Client: The target is a rhodanese domain-containing protein from Sutterellaceae: MNLRIAAAAFSAVAMLCSSVYAQEPVNPQPATPLTYENPAYQKITPDVAKKMMEEGGVVVIDVREPNEYAEGHVKGAVNVPLSTLKPGVKLEAAPDLNQKVLVQCKSGVRAEKASKILVESGYKHVYNFYGTSQWPFGLVK

The starting nanobody, numbered sequentially, is: QVQLVETGGGLVQPGGSLRLSCTASGFTFGKYVITWYRQAPGKQRELVAVIIGADGFTNYTDSVRGRFTISRDNTKNMVYLQMNSLKPEDTAVYYCNVQALGSWGQGTQVTVSS

Consultant: All structures and binding effects here are computed; none are measured.

Client: The binder's Asn59, in CDR2, rests against target Lys51 and hydrogen-bonds to its backbone. Would binding be better or worse after Asn59→Met?

Consultant: Better, by prediction, so this becomes the template. Methionine gives up the hydrogen bond but lies along Lys51, Met52 and Glu55, probably covering that helix more fully. Binder Asp62 and Arg65 also gain salt bridges to Lys51 and Glu55, respectively.

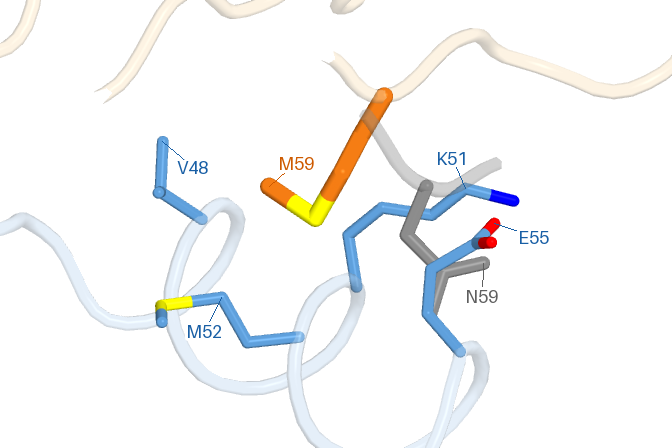
Asn59→Met beside Lys51, Met52 and Glu55, with the old side chain gray, the new orange and target residues blue. Throughout, dashed lines are the polar contacts of just the one model drawn; the discussion ignores those that don't recur across predictions.

Client: Binder Val33 in CDR1 contacts target Gln42 and Ile44, while Ala100 in CDR3 grazes Gln42 and Lys43. Would you expect Val33→Tyr + Ala100→Val to help engagement?

Consultant: No, predicted engagement seems unaffected, so the template stays. Tyr33 adds hydrogen bonds with target Gln42 and Thr45, while Val100 only brushes Pro30. The binder shifts and its Gln99 loses hydrogen bonds to Thr45, perhaps cancelling the gain.

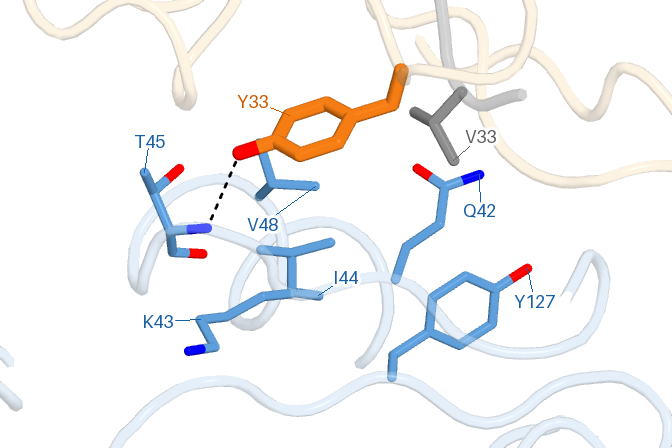
Val33→Tyr near target Gln42, Ile44 and Thr45.

Client: Binder Tyr32 only skims target Glu37 and Gln42. Would Tyr32→Trp make the binder better?

Consultant: Probably not; it looks unchanged. The pose moves, but the larger ring still only grazes Gln42, apparently finding nothing to fill.

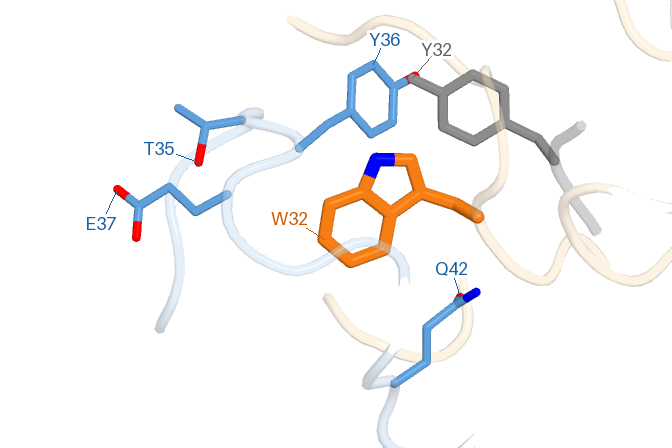
Tyr32→Trp near target Glu37 and Gln42.

Client: Gly102 in CDR3 lightly touches target Asn27. Is Gly102→Ala likely to harm binding?

Consultant: No, it is likely neutral. The added methyl just brushes target Pro30, probably burying too little to matter.

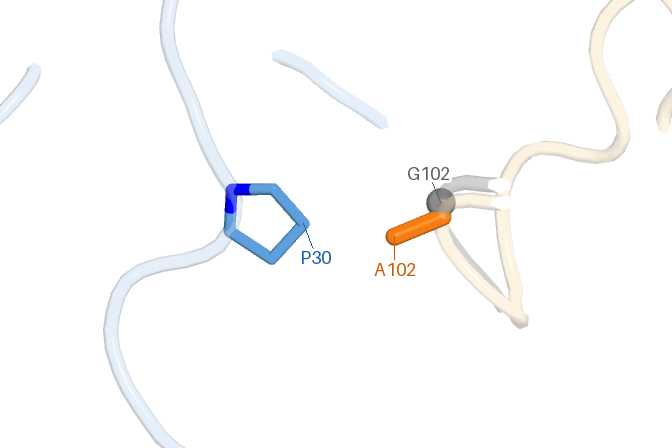
Gly102→Ala near target Pro30, with the old binder overlaid on the new pose.

Client: Does Tyr32→Phe, at the binder position skimming target Glu37 and Gln42, disrupt association?

Consultant: No, predicted association is unaffected. Phenylalanine still grazes Gln42, so the hydroxyl seems dispensable. We keep tyrosine.

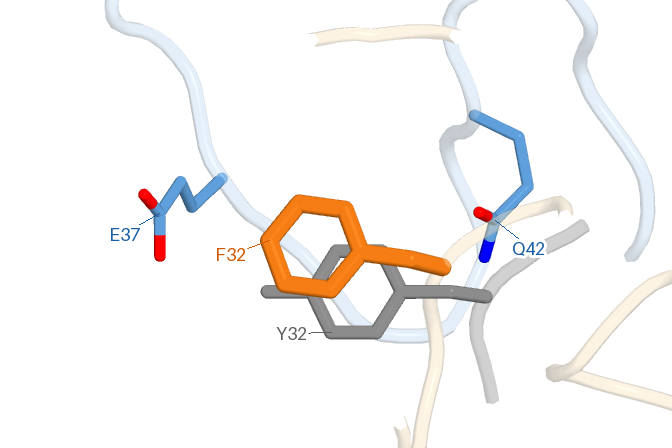
Tyr32→Phe near target Glu37 and Gln42.

Client: Ile52 in CDR2 sits against target Met52 and Tyr127. Does Ile52→Glu reduce binding?

Consultant: No, modelled binding holds, though the template stays. In a shifted pose, glutamate forms a salt bridge with target Lys100 and a hydrogen bond with Tyr127, plausibly compensating for the lost hydrophobic contact.

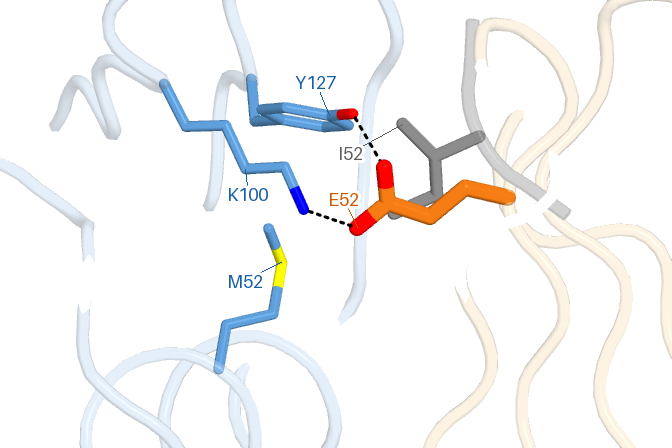
Ile52→Glu among target Met52, Lys100 and Tyr127.

Client: Binder Val33 meets target Gln42 and Ile44; Leu101 has no consistent partner. Better or worse after Val33→Ile + Leu101→Val?

Consultant: Neither, binding should be similar. Ile33 trades Ile44 for Tyr127, Val101 brushes target Asn27, and binder Gln99 leaves target Val48. Contacts seem rearranged rather than improved.

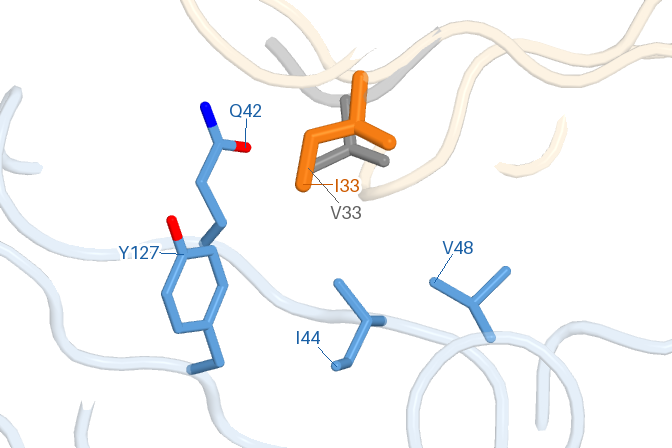
Val33→Ile near target Gln42, Ile44 and Tyr127.

Client: Binder Phe57 leans on target Lys100, and Met59 on Lys51, Met52 and Glu55. Would you expect Phe57→Asp + Met59→Lys to help?

Consultant: No, engagement looks the same in the prediction, and neither mutation is kept. The pose shifts; Asp57 pairs with Lys100, and Lys59 with Glu55 while retaining methionine's contacts. Exposed salt bridges may barely repay the cost of shedding water.

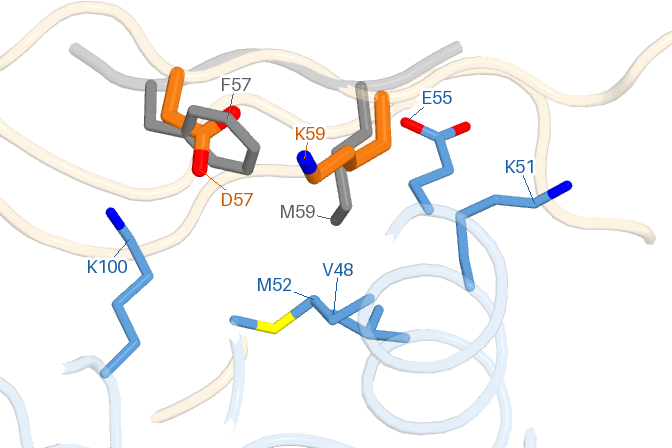
Phe57→Asp + Met59→Lys near target Lys51, Met52, Glu55 and Lys100.

Client: Binder Ile52 contacts target Met52 and Tyr127, and Phe57 contacts Lys100. Would Ile52→Phe + Phe57→Trp make the binder better?

Consultant: Probably, yes, and both enter the template. Phe52 retains isoleucine's partners, while Trp57 reaches Met52 as well as Lys100. Larger rings plausibly enclose the target's methionine better, though neither mutation can be credited alone.

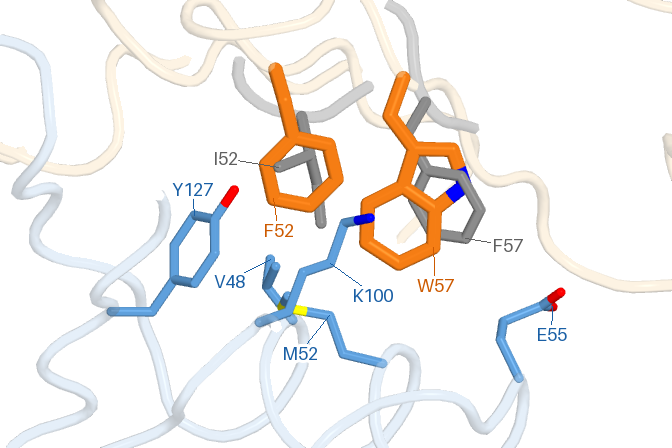
Ile52→Phe + Phe57→Trp around target Met52, Lys100 and Tyr127.

Client: Binder Asp55 forms a salt bridge with target Lys100, and Ala100 grazes Pro30 and Lys43. Is Asp55→Phe + Ala100→Tyr likely to be harmful?

Consultant: Yes, likely harmful, so both are dropped. Phe55 settles on target His125 and Tyr100 on Tyr130, but the binder moves, losing the salt bridge and its Tyr60 backbone hydrogen bond to Lys51. The new ring contacts apparently cannot make up for that.

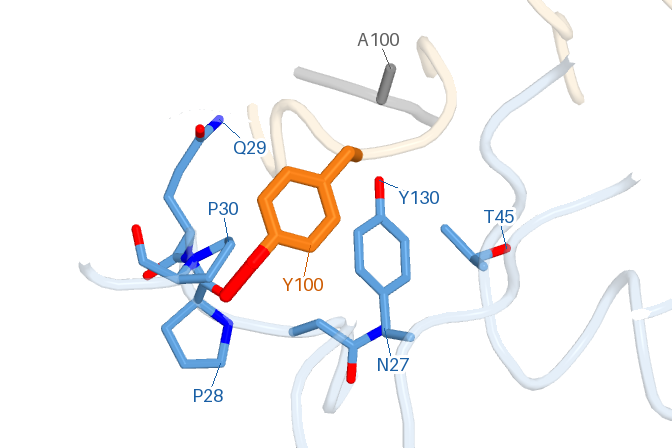
Ala100→Tyr near target Pro30 and Tyr130, with the old binder overlaid on the new pose.

Client: Binder Lys31 pairs with target Glu37 and bonds through its backbone to Gln42; Ala100 still grazes Pro30 and Lys43. Does Lys31→Thr + Ala100→His disrupt association?

Consultant: No, association is predicted to improve, making this the template. Thr31 keeps the backbone bond. In a shifted pose, His100 hydrogen-bonds to Glu37, lies along the Tyr41–Lys43 strand and bonds with Lys43, including backbone to backbone. Binder Trp57 also reaches target Glu55. Histidine's polar ring plausibly drives the gain, but threonine may contribute.

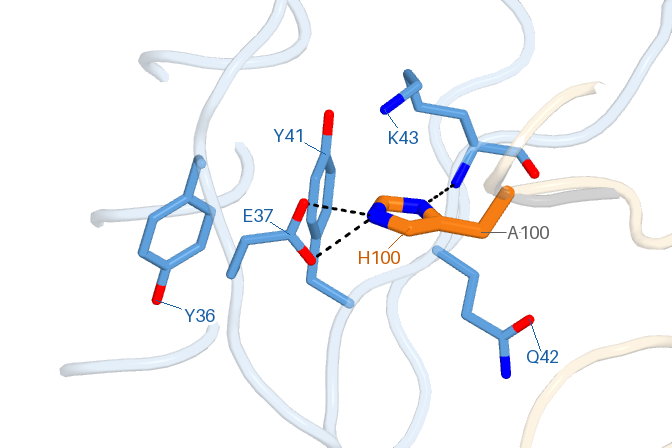
Ala100→His beside target Glu37, Tyr41, Gln42 and Lys43, with the old binder overlaid on the new pose.

Client: Binder Asp55 pairs with target Lys100, and His100 holds Glu37 and that strand. Does Asp55→Ser + His100→Asn reduce binding?

Consultant: Yes, it reduces predicted binding, so the template stands. Ser55 finds no stable partner, and Asn100 merely rests on Lys43. The pose shifts, and binder Tyr37 loses its hydrogen bond to target Thr45. Either mutation could be responsible.

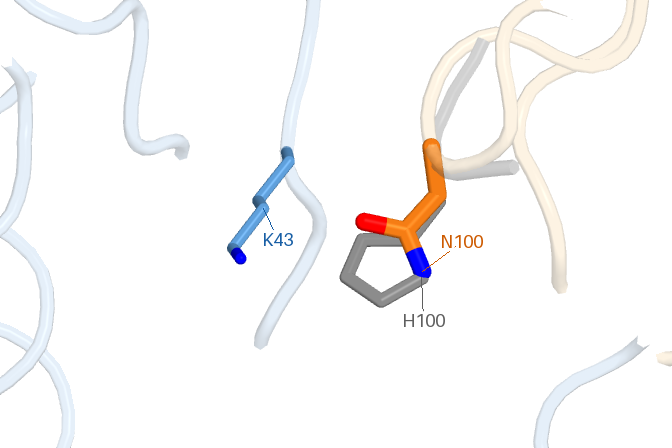
His100→Asn near target Lys43, with the old binder overlaid on the new pose.

Client: Binder Thr31 bonds through its backbone to target Gln42, and Val50 touches Val48. Better or worse after Thr31→Val + Val50→Ile?

Consultant: Neither, it should be similar, and the template stays. Val31 preserves the bond, which needs no particular side chain. Ile50 additionally reaches target Lys51, without evident benefit.

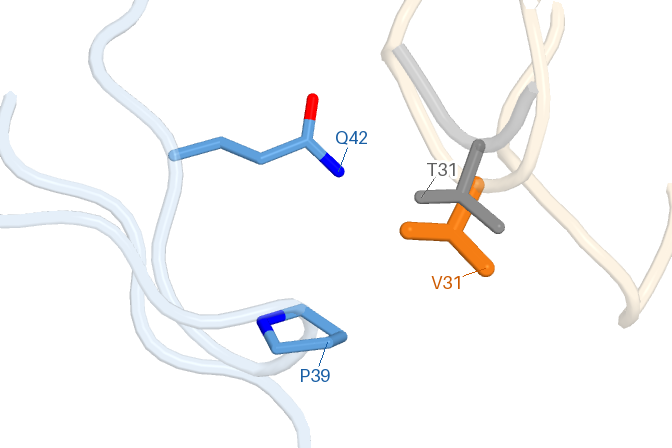
Thr31→Val near target Pro39 and Gln42.

Client: Binder Tyr32 skims target Gln42, while His100 engages Glu37 and Tyr41–Lys43. Would you expect Tyr32→Thr + His100→Ile to help?

Consultant: No, it should hinder engagement, so neither is kept. Thr32 still skims Gln42, but Ile100 has no lasting contact, and the displaced binder loses its Asp55 salt bridge. Isoleucine's side chain cannot hydrogen-bond, making it the likelier culprit.

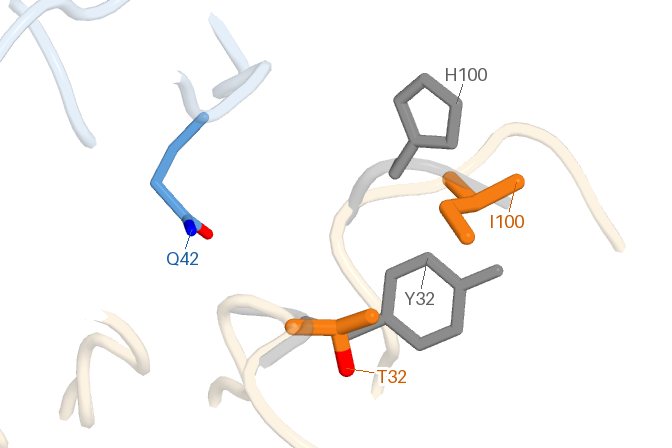
Tyr32→Thr + His100→Ile near target Gln42, with the old binder overlaid on the new pose.

Client: Binder Trp57 covers target Met52, Glu55 and Lys100, and His100 holds Glu37 and the strand. Would Trp57→Asp + His100→Phe make the binder better?

Consultant: Probably not; it looks worse. The pose shifts, Asp57 replaces binder Asp55 as Lys100's partner, and Phe100 only brushes the target, including Lys43 and Tyr130. A ring alone seems no substitute for histidine, although losing tryptophan may also cost.

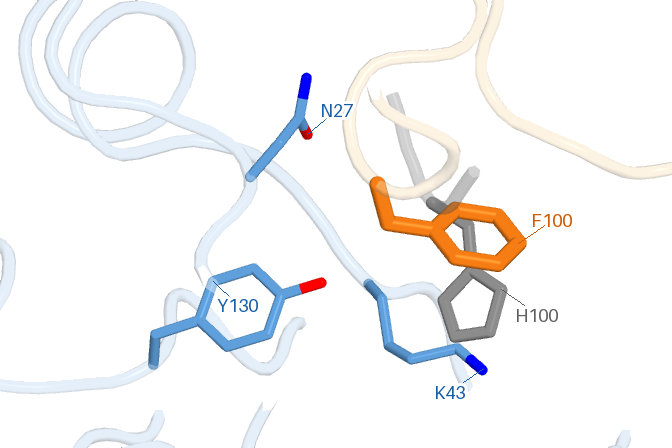
His100→Phe near target Asn27, Lys43 and Tyr130, with the old binder overlaid on the new pose.

Client: Which design comes out best?

Consultant: The template carrying Lys31→Thr + Ile52→Phe + Phe57→Trp + Asn59→Met + Ala100→His. It is predicted to bind far better than the start, with a confidently modelled interface: QVQLVETGGGLVQPGGSLRLSCTASGFTFGTYVITWYRQAPGKQRELVAVIFGADGWTMYTDSVRGRFTISRDNTKNMVYLQMNSLKPEDTAVYYCNVQHLGSWGQGTQVTVSS

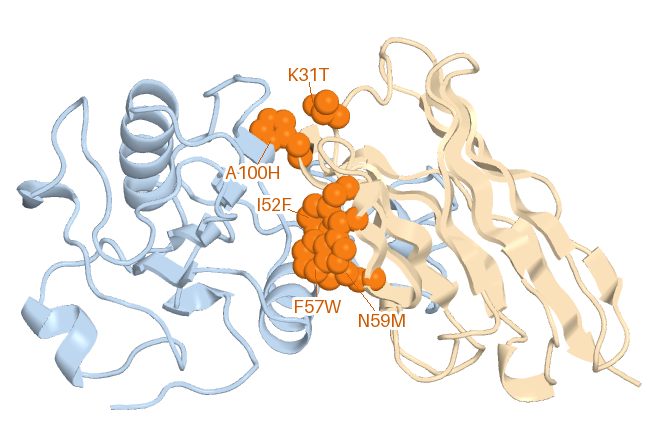
The final complex, with the target pale blue, the binder pale orange and mutated side chains as orange spheres.

Client: What does this target want from a binder?

Consultant: The predictions favor large, mainly hydrophobic side chains around the target's helical Met52: binder Phe52, Trp57 and Met59. Around them, binder Asp55, Asp62 and Arg65 complement target Lys100, Lys51 and Glu55. Binder Tyr37 and Gln99 supply hydrogen bonds to Thr45, and the CDR1 backbone bonds to Gln42. At binder position 100, they favor histidine's polar ring against Glu37 and the Tyr41–Lys43 strand.

Avoid replacing that histidine or giving up Asp55's salt bridge, which disappears in every step predicted to be worse, though paired mutations blur the blame. Expect little from extra bulk at binder positions 32, 33 and 102, or from swapping CDR2's hydrophobic residues for charged ones.